Engineer: The target is formate dehydrogenase from Novosphingobium: MSGQTAEKLAYMANQIARNMALDEAPVASVADHIVAFWTPVMIDMLIAEGQSALDPIAAGAIRRIVEGRIPPPQNRATDPQVHGSDAG

The starting nanobody is: QVQLVESGGALVQPGGSLRLSCAASGFTSSIAIMRWYRQAPGKEREWVAAIVIINDYTTYEDSVKGRFTISRDDARNTVYLQMNSLKPEDTAVYYCAAAVPDDKRNYYADSAMTHWGQGTQVTVSS

Computed backbone of the complex, before any changes:
Amino acid sequence: MSGQTAEKLAYMANQIARNMALDEAPVASVADHIVAFWTPVMIDMLIAEGQSALDPIAAGAIRRIVEGRIPPPQNRATDPQVHGSDAG
Amino acid sequence: QVQLVESGGALVQPGGSLRLSCAASGFTSSIAIMRWYRQAPGKEREWVAAIVIINDYTTYEDSVKGRFTISRDDARNTVYLQMNSLKPEDTAVYYCAAAVPDDKRNYYADSAMTHWGQGTQVTVSS
């Protein structure tokens, strides 16, 4: 990762946070964006070495990312669309 | 094949301590994140603690912060949850879960492949 550092990733996360600061749930919005568009390696590096450079919203997003969401009940581990819409 | 086994659950008095273990076997890829959850009777399962394996970053649910500590032993593929100053509201079945890297999925995403253990019962009561 020459030329790419945890500092650059923190700068990017802070820019995302500024762009989303007026969202209804800015911490969640930033977390969802990072999970959707960043690779796991980028997220790992930010967690490992970039957290001290994060603004409060971005820092909260990282914590939310590591916590994950509480998984749904263990009813869909293998089947993608079993409970799809039933017009019935 | 792939298996997570929790152990260490017991009956303890308030103020007591326990150490839970989550032993992993049969995994072909390195585990990326280990998480502890718990489910009390009549309640939904809730997140307790997590560790990102590559860098030992840990985070905790607010009500356990300062009392619970997550750690790991790579040689034994085991993650621990040290629980101190236990309270009756900590009574629950505790589960560990492992998120595994998948080239096609971000293991931080909700849809990432997650493996679950069977649970171990912790009861805090006089």

Analyst: Every structure and outcome here is computed, not measured.

Engineer: With residues numbered sequentially along each chain, does Y57F+P101R+M113I make this nanobody a better binder?

Analyst: Yes, it is predicted to, and it becomes the working design. In CDR2, Phe57 lies against the target's Ile47, Gln51 and Val66 as tyrosine did, so the hydroxyl seems dispensable. CDR3 positions 101 and 113 make no lasting contact before or after. The binder's Tyr37 gains a hydrogen bond to the backbone of target Gly68, while its Asp110 loses a salt bridge to target Arg69 and its Trp116 leaves target Pro71. No single mutation can take the credit.

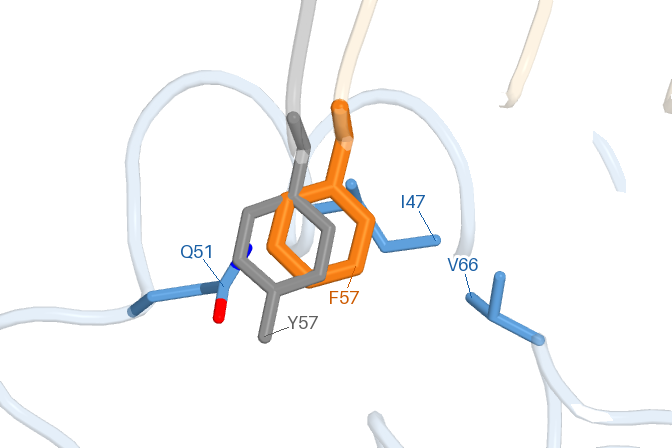
Y57F beside target Ile47, Gln51 and Val66, with the old side chain gray, the new one orange and target residues blue. Only one of the repeated predictions is pictured each time, with dashes for its possible hydrogen bonds; the description keeps to bonds found in a majority of the models.

Engineer: Is binding lost with I33A+N55Q+F57L?

Analyst: Yes, predicted binding declines sharply, and the variant cannot be placed reliably. In the working design, Ile33 grazes target Val66, Asn55 rests on target Ala48, and Phe57 covers a largely nonpolar patch. Smaller side chains at 33 and 57 or a longer one at 55 could each spoil that fit.

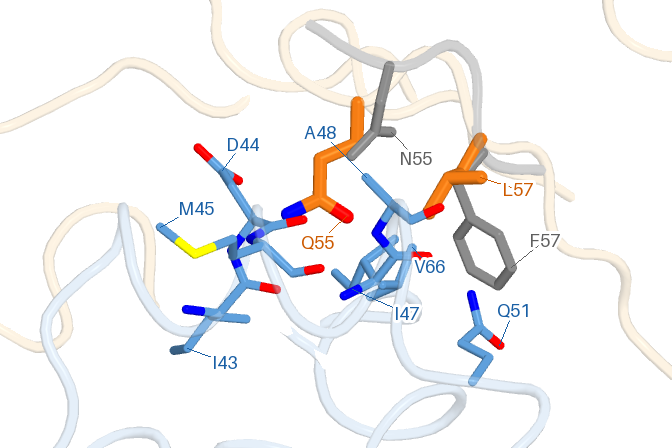
N55Q and F57L overlaid on the earlier pose, near target Ile47, Ala48, Gln51 and Val66.

Engineer: Give a verdict on F57Y+N106S+Y108W: tighter, looser or the same?

Analyst: Much looser in the prediction, with no dependable pose. Tyrosine at 57 was tolerated at the start, so suspicion falls on CDR3. There Asn106 hydrogen-bonds to the target backbone at Val35 and Trp38, while Tyr108 sits among target Pro40, Ile43, Ile47 and Ile65 and hydrogen-bonds to Asp44. Serine may be too short, or tryptophan too bulky.

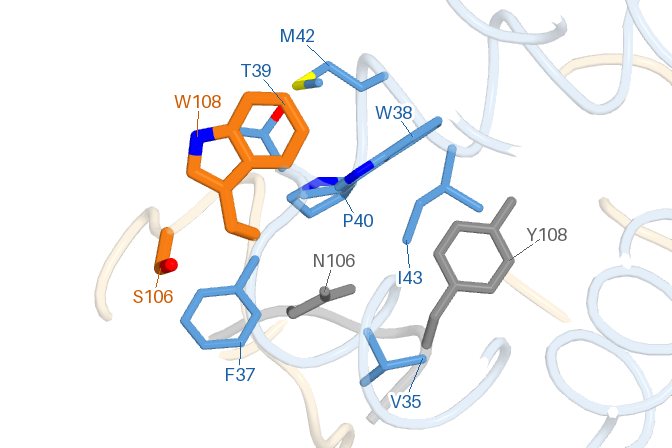
Y108W and N106S overlaid on the earlier pose, near target Val35, Trp38, Pro40 and Ile43.

Engineer: Is I33V+Y107N+Y108A predicted to improve on the working design?

Analyst: No, it is a large step backward, and its placement is uncertain. The binder's Tyr107 and Tyr108 both touch target Pro40 and hydrogen-bond to target Asp44. Removing both rings probably costs more than trimming Ile33, though this round cannot separate the effects.

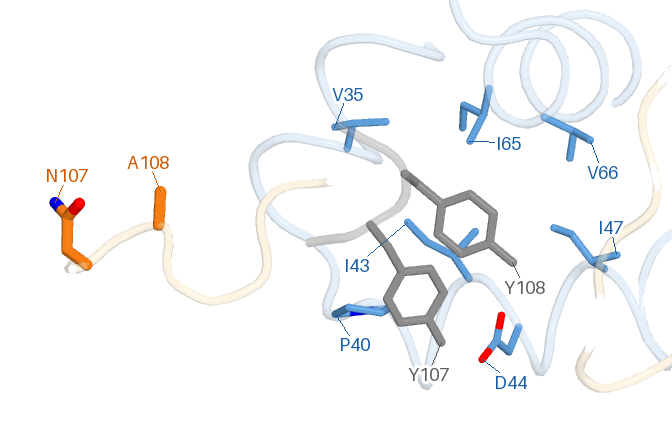
Y108A and Y107N overlaid on the earlier pose, near target Pro40, Ile43 and Asp44.

Engineer: Is binding lower or higher after Y108L alone?

Analyst: Far lower, as modelled, with no clear pose. Leucine keeps a nonpolar side chain among the target's isoleucines, but lacks the flat ring and the hydroxyl that reaches target Asp44. Hydrophobicity alone appears insufficient.

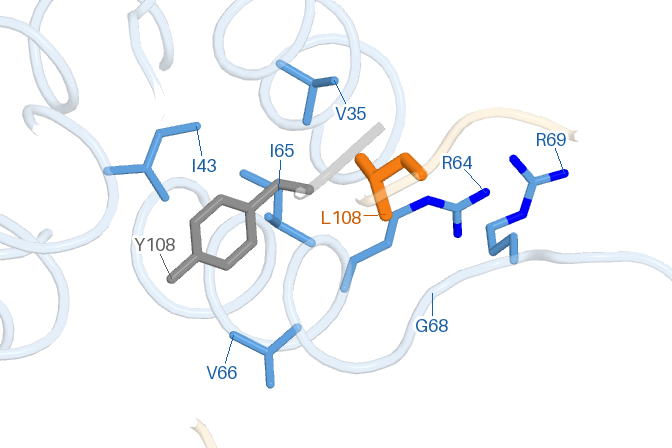
Y108L overlaid on the earlier pose, near target Val35, Ile43 and Ile65.

Engineer: Does R35H make a better binder?

Analyst: No, a much worse one is predicted, without a trustworthy pose. Arg35, in CDR1, lies along target Glu67 and hydrogen-bonds to the backbone of Val66 and Glu67 at a helix end. Exposed carbonyls there should suit a long, positive donor, whereas histidine is shorter and mostly neutral.

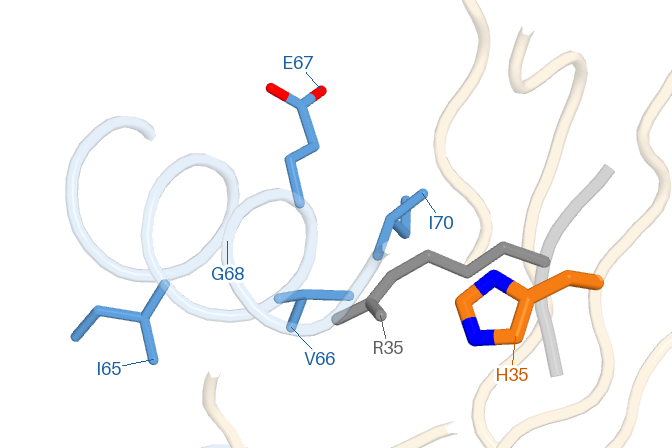
R35H beside target Val66, Glu67 and Gly68.

Engineer: Is binding lost with R35K+V52I+T59M?

Analyst: Yes, computed binding falls steeply, and no arrangement is convincing. Lysine keeps the charge of the binder's Arg35 but not its forked hydrogen-bonding head. In CDR2, Val52 and Thr59 both press on target Val66, which larger replacements might crowd. Any of these could be responsible.

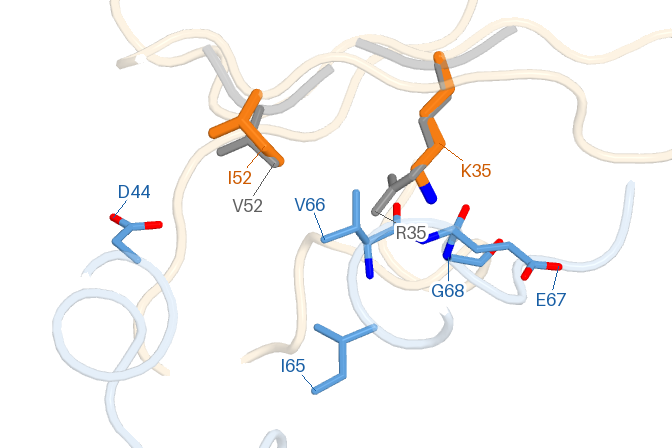
R35K and V52I overlaid on the earlier pose, near target Val66 and Glu67.

Engineer: What is the verdict on F57E: tighter, looser or the same?

Analyst: Far looser, by prediction, and the pose is unresolved. The ring that covered target Ile47, Gln51 and Val66 gives way to a carboxylate, which is probably costly to bury against that mostly nonpolar surface.

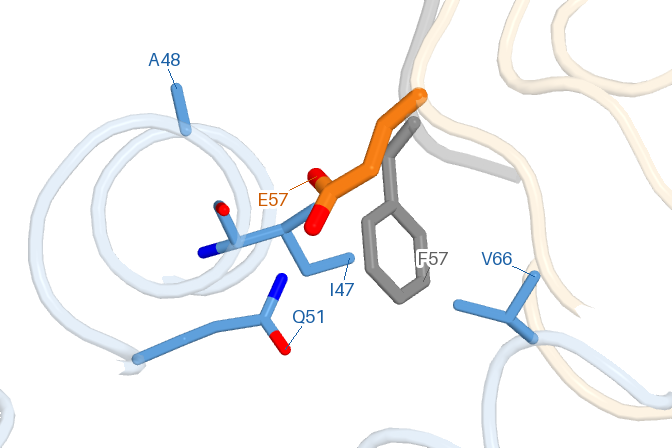
F57E overlaid on the earlier pose, near target Ile47, Gln51 and Val66.

Engineer: Is A109F expected to be an improvement?

Analyst: No, a step backward. Ala109 in CDR3 only brushes target Val35, whereas phenylalanine reaches the target's Val35, Ile70, Pro71, Pro72 and Pro73. However, the binder shifts, and its Tyr37 loses the hydrogen bond to target Gly68. The added bulk may disturb the fit elsewhere.

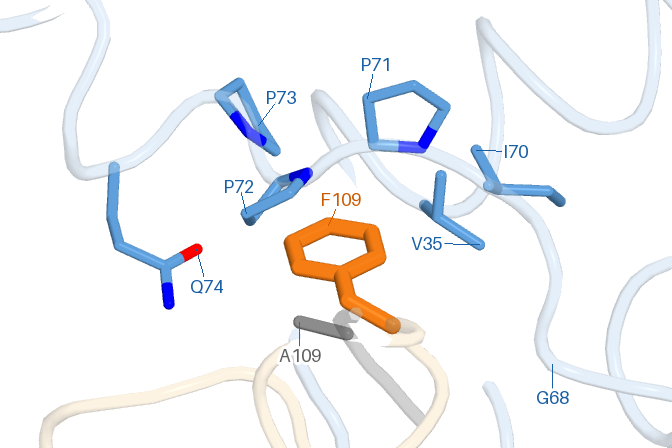
A109F with the old binder overlaid on the new pose, near target Val35, Ile70 and Pro71.

Engineer: Is binding lower or higher after R35H+I54P+F57M?

Analyst: Much lower in the prediction, with no reliable placement. R35H was already damaging alone. Proline might also distort CDR2 where Ile54 skims target Asp44, and methionine removes the ring at 57, but their separate costs are unknown.

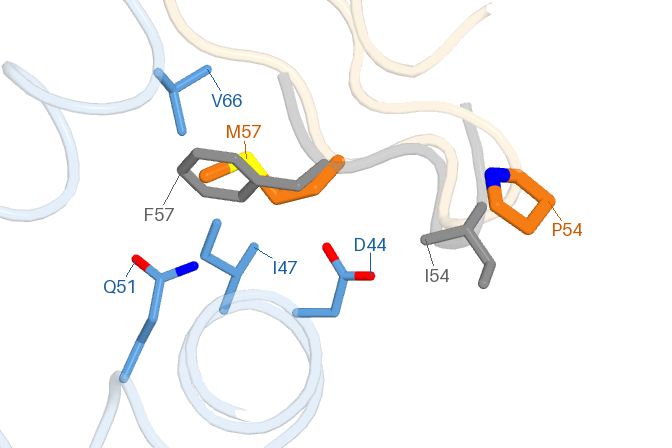
F57M and I54P overlaid on the earlier pose, near target Asp44, Ile47, Gln51 and Val66.

Engineer: Does F57S+N106E+D110N make a better binder?

Analyst: No, a worse one, as computed. Ser57 and Glu106 lose their predecessors' contacts. Asp110 hydrogen-bonded to the backbone of target Arg69, but Asn110 merely grazes that residue and Pro71. The binder moves, and its Tyr108 loses packing against target Pro40 and Ile43 and the bond to Asp44. New contacts, including a salt bridge from binder Arg101 to target Asp44, apparently do not compensate.

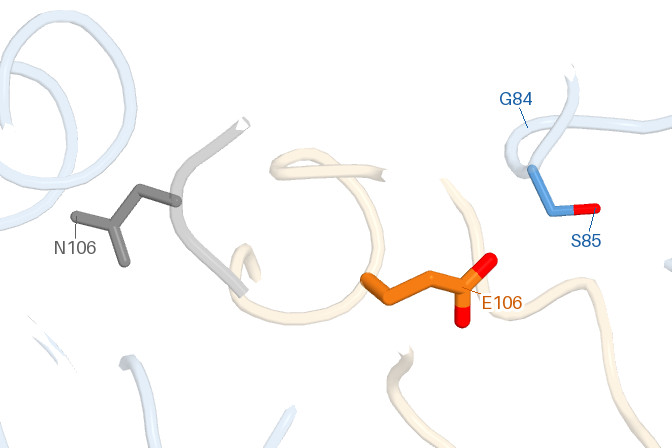
N106E with the old binder overlaid on the new pose, near target Gly84 and Ser85.

Engineer: Is binding lost with Y108I?

Analyst: Yes, modelled binding drops heavily, leaving no credible pose. Like leucine, isoleucine cannot hydrogen-bond to target Asp44, and it probably fills the space between target Pro40 and Ile65 less well than tyrosine.

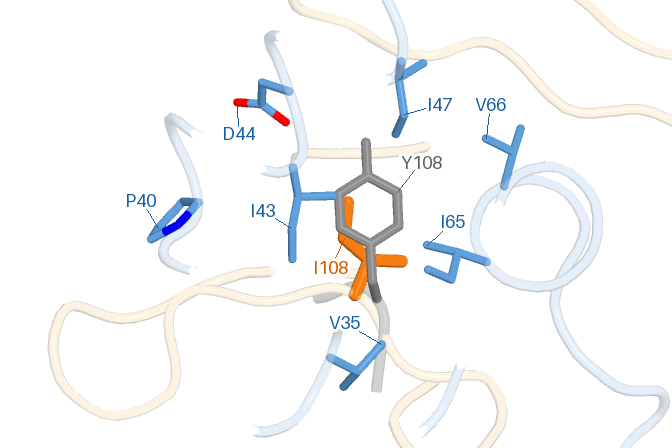
Y108I among target Pro40, Ile43, Asp44, Ile47 and Ile65.

Engineer: Give a verdict on N55D: tighter, looser or the same?

Analyst: Predicted to be far looser, with its position on the target undetermined. The binder's Asn55 touches target Ala48, one helical turn from Asp44. Aspartate has nearly the same shape as asparagine, so its negative charge is the likely problem, through repulsion or the cost of shedding water.

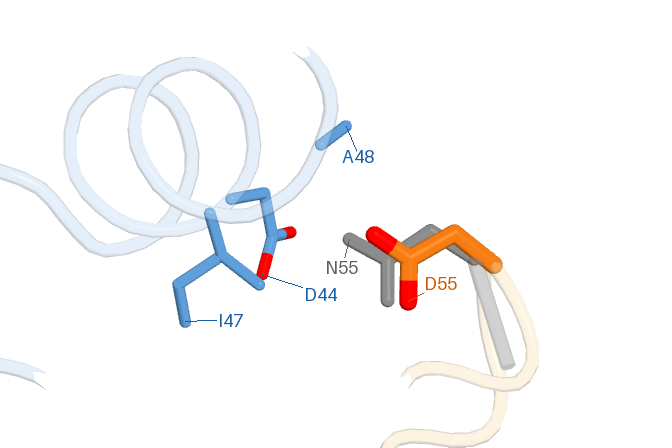
N55D overlaid on the earlier pose, near target Asp44, Ile47 and Ala48.

Engineer: Is R35T predicted to improve on the working design?

Analyst: No, it is a major step backward, with no settled pose. Threonine can donate a hydrogen bond, but is probably too short to reach the target backbone at Val66 and Glu67 as arginine does.

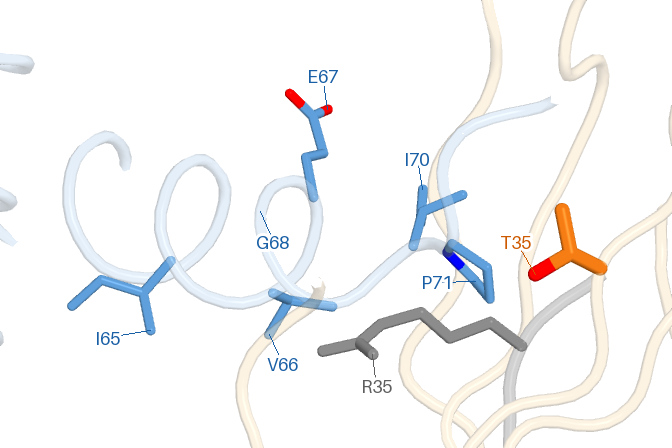
R35T beside target Val66, Glu67 and Gly68.

Engineer: Is binding lower or higher after V52W+Y107K+D110Q?

Analyst: Far lower, as computed, and the complex is poorly defined. Tryptophan may not fit where Val52 meets target Val66, lysine removes the ring against target Pro40, and glutamine removes a negative charge beside target Arg69. The blame cannot be apportioned.

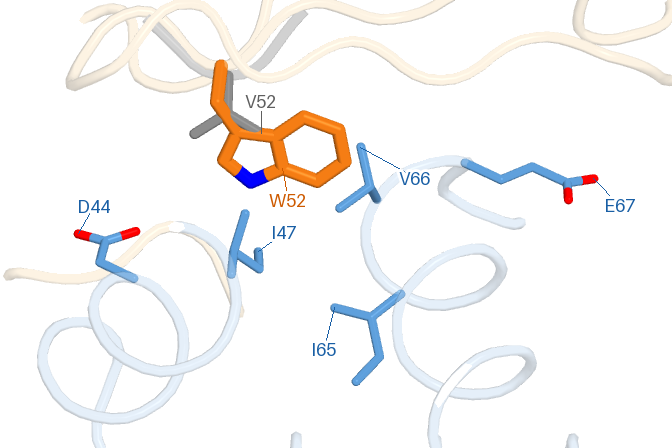
V52W overlaid on the earlier pose, near target Asp44, Ile47 and Val66.

Engineer: Does D110E make a better binder?

Analyst: Yes, by prediction, and it joins the working design. Asp110 touched target Arg69 and hydrogen-bonded to its backbone. Glu110 keeps the contact but forms a salt bridge instead, plausibly because the extra methylene brings the charges together. The binder's Tyr37 loses its bond to target Gly68, so that bond seems inessential.

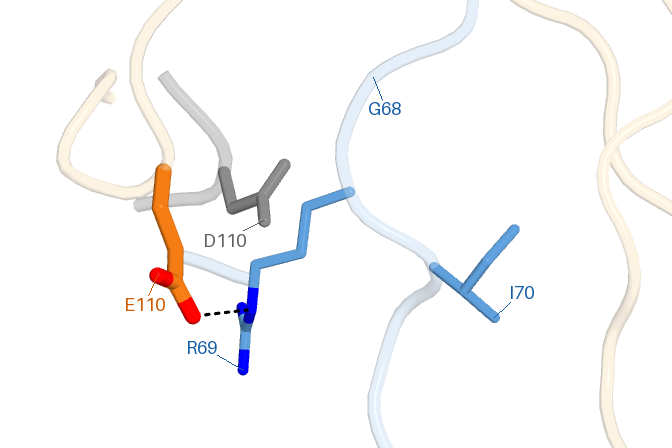
D110E beside target Gly68, Arg69 and Ile70.

Engineer: Is binding lost with N55S?

Analyst: No, predicted binding rises greatly, and the mutation is carried forward. Ser55 rests on target Ala48 just as asparagine did, so the contacts do not explain the gain. A smaller neutral side chain may simply sit more comfortably against the helix.

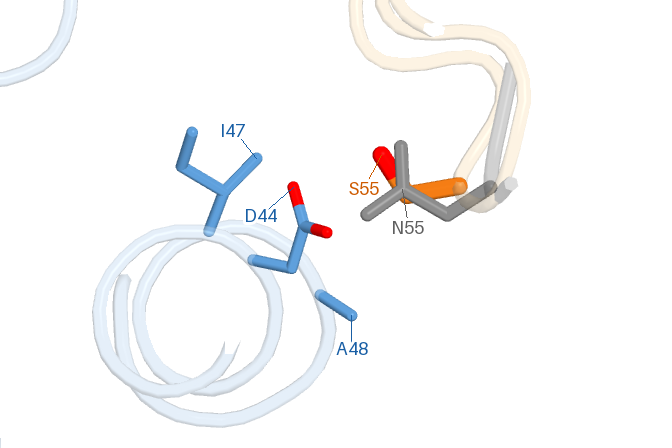
N55S beside target Asp44, Ile47 and Ala48.

Engineer: And R35L: tighter, looser or the same?

Analyst: Much looser, as modelled, with no dependable placement. Leucine's side chain cannot replace arginine's hydrogen bonds to the target backbone at Val66 and Glu67, which likely explains the loss. The working design keeps Arg35.

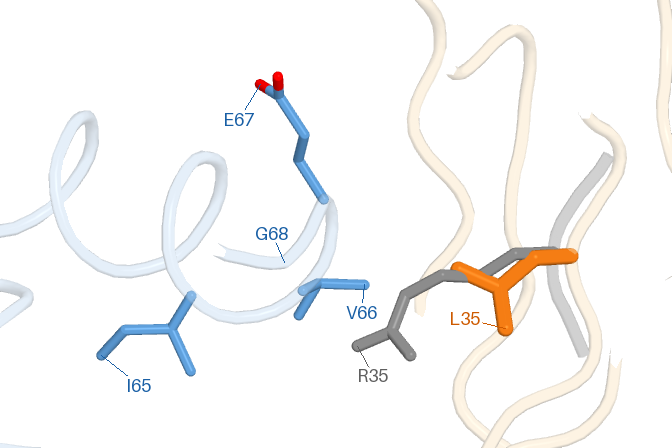
R35L overlaid on the earlier pose, near target Val66, Glu67 and Gly68.

Engineer: Which design ranks highest overall?

Analyst: The one carrying N55S+Y57F+P101R+D110E+M113I, which has a confidently modelled interface and is predicted to bind far better than the start: QVQLVESGGALVQPGGSLRLSCAASGFTSSIAIMRWYRQAPGKEREWVAAIVIISDFTTYEDSVKGRFTISRDDARNTVYLQMNSLKPEDTAVYYCAAAVRDDKRNYYAESAITHWGQGTQVTVSS

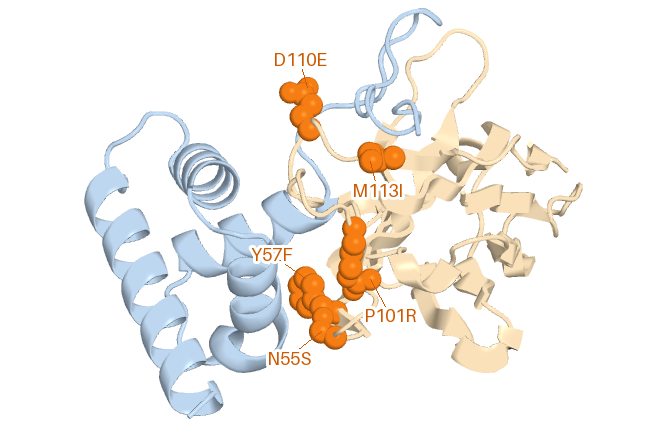
The final complex, with the target pale blue, the binder pale orange and side chains that differ from the start as orange spheres.

Engineer: What does this target want from a binder?

Analyst: The predictions favor arginine at binder position 35, bonding to the target backbone at Val66 and Glu67, and tyrosine at 108, combining nonpolar packing with a hydrogen bond to target Asp44. The binder's Asn106 and Tyr107 add hydrogen bonds nearby, though neither is tested alone.

In CDR2, they favor a small neutral serine at 55 and a ring at 57, with the compact Ala50, Val52 and Thr59 around target Val66. Glutamate is preferred to aspartate at 110, although its salt bridge is not among the final design's predicted contacts. They argue against replacing Arg35 or Tyr108, putting negative charge at 55 or 57, or adding a bulky ring at 109.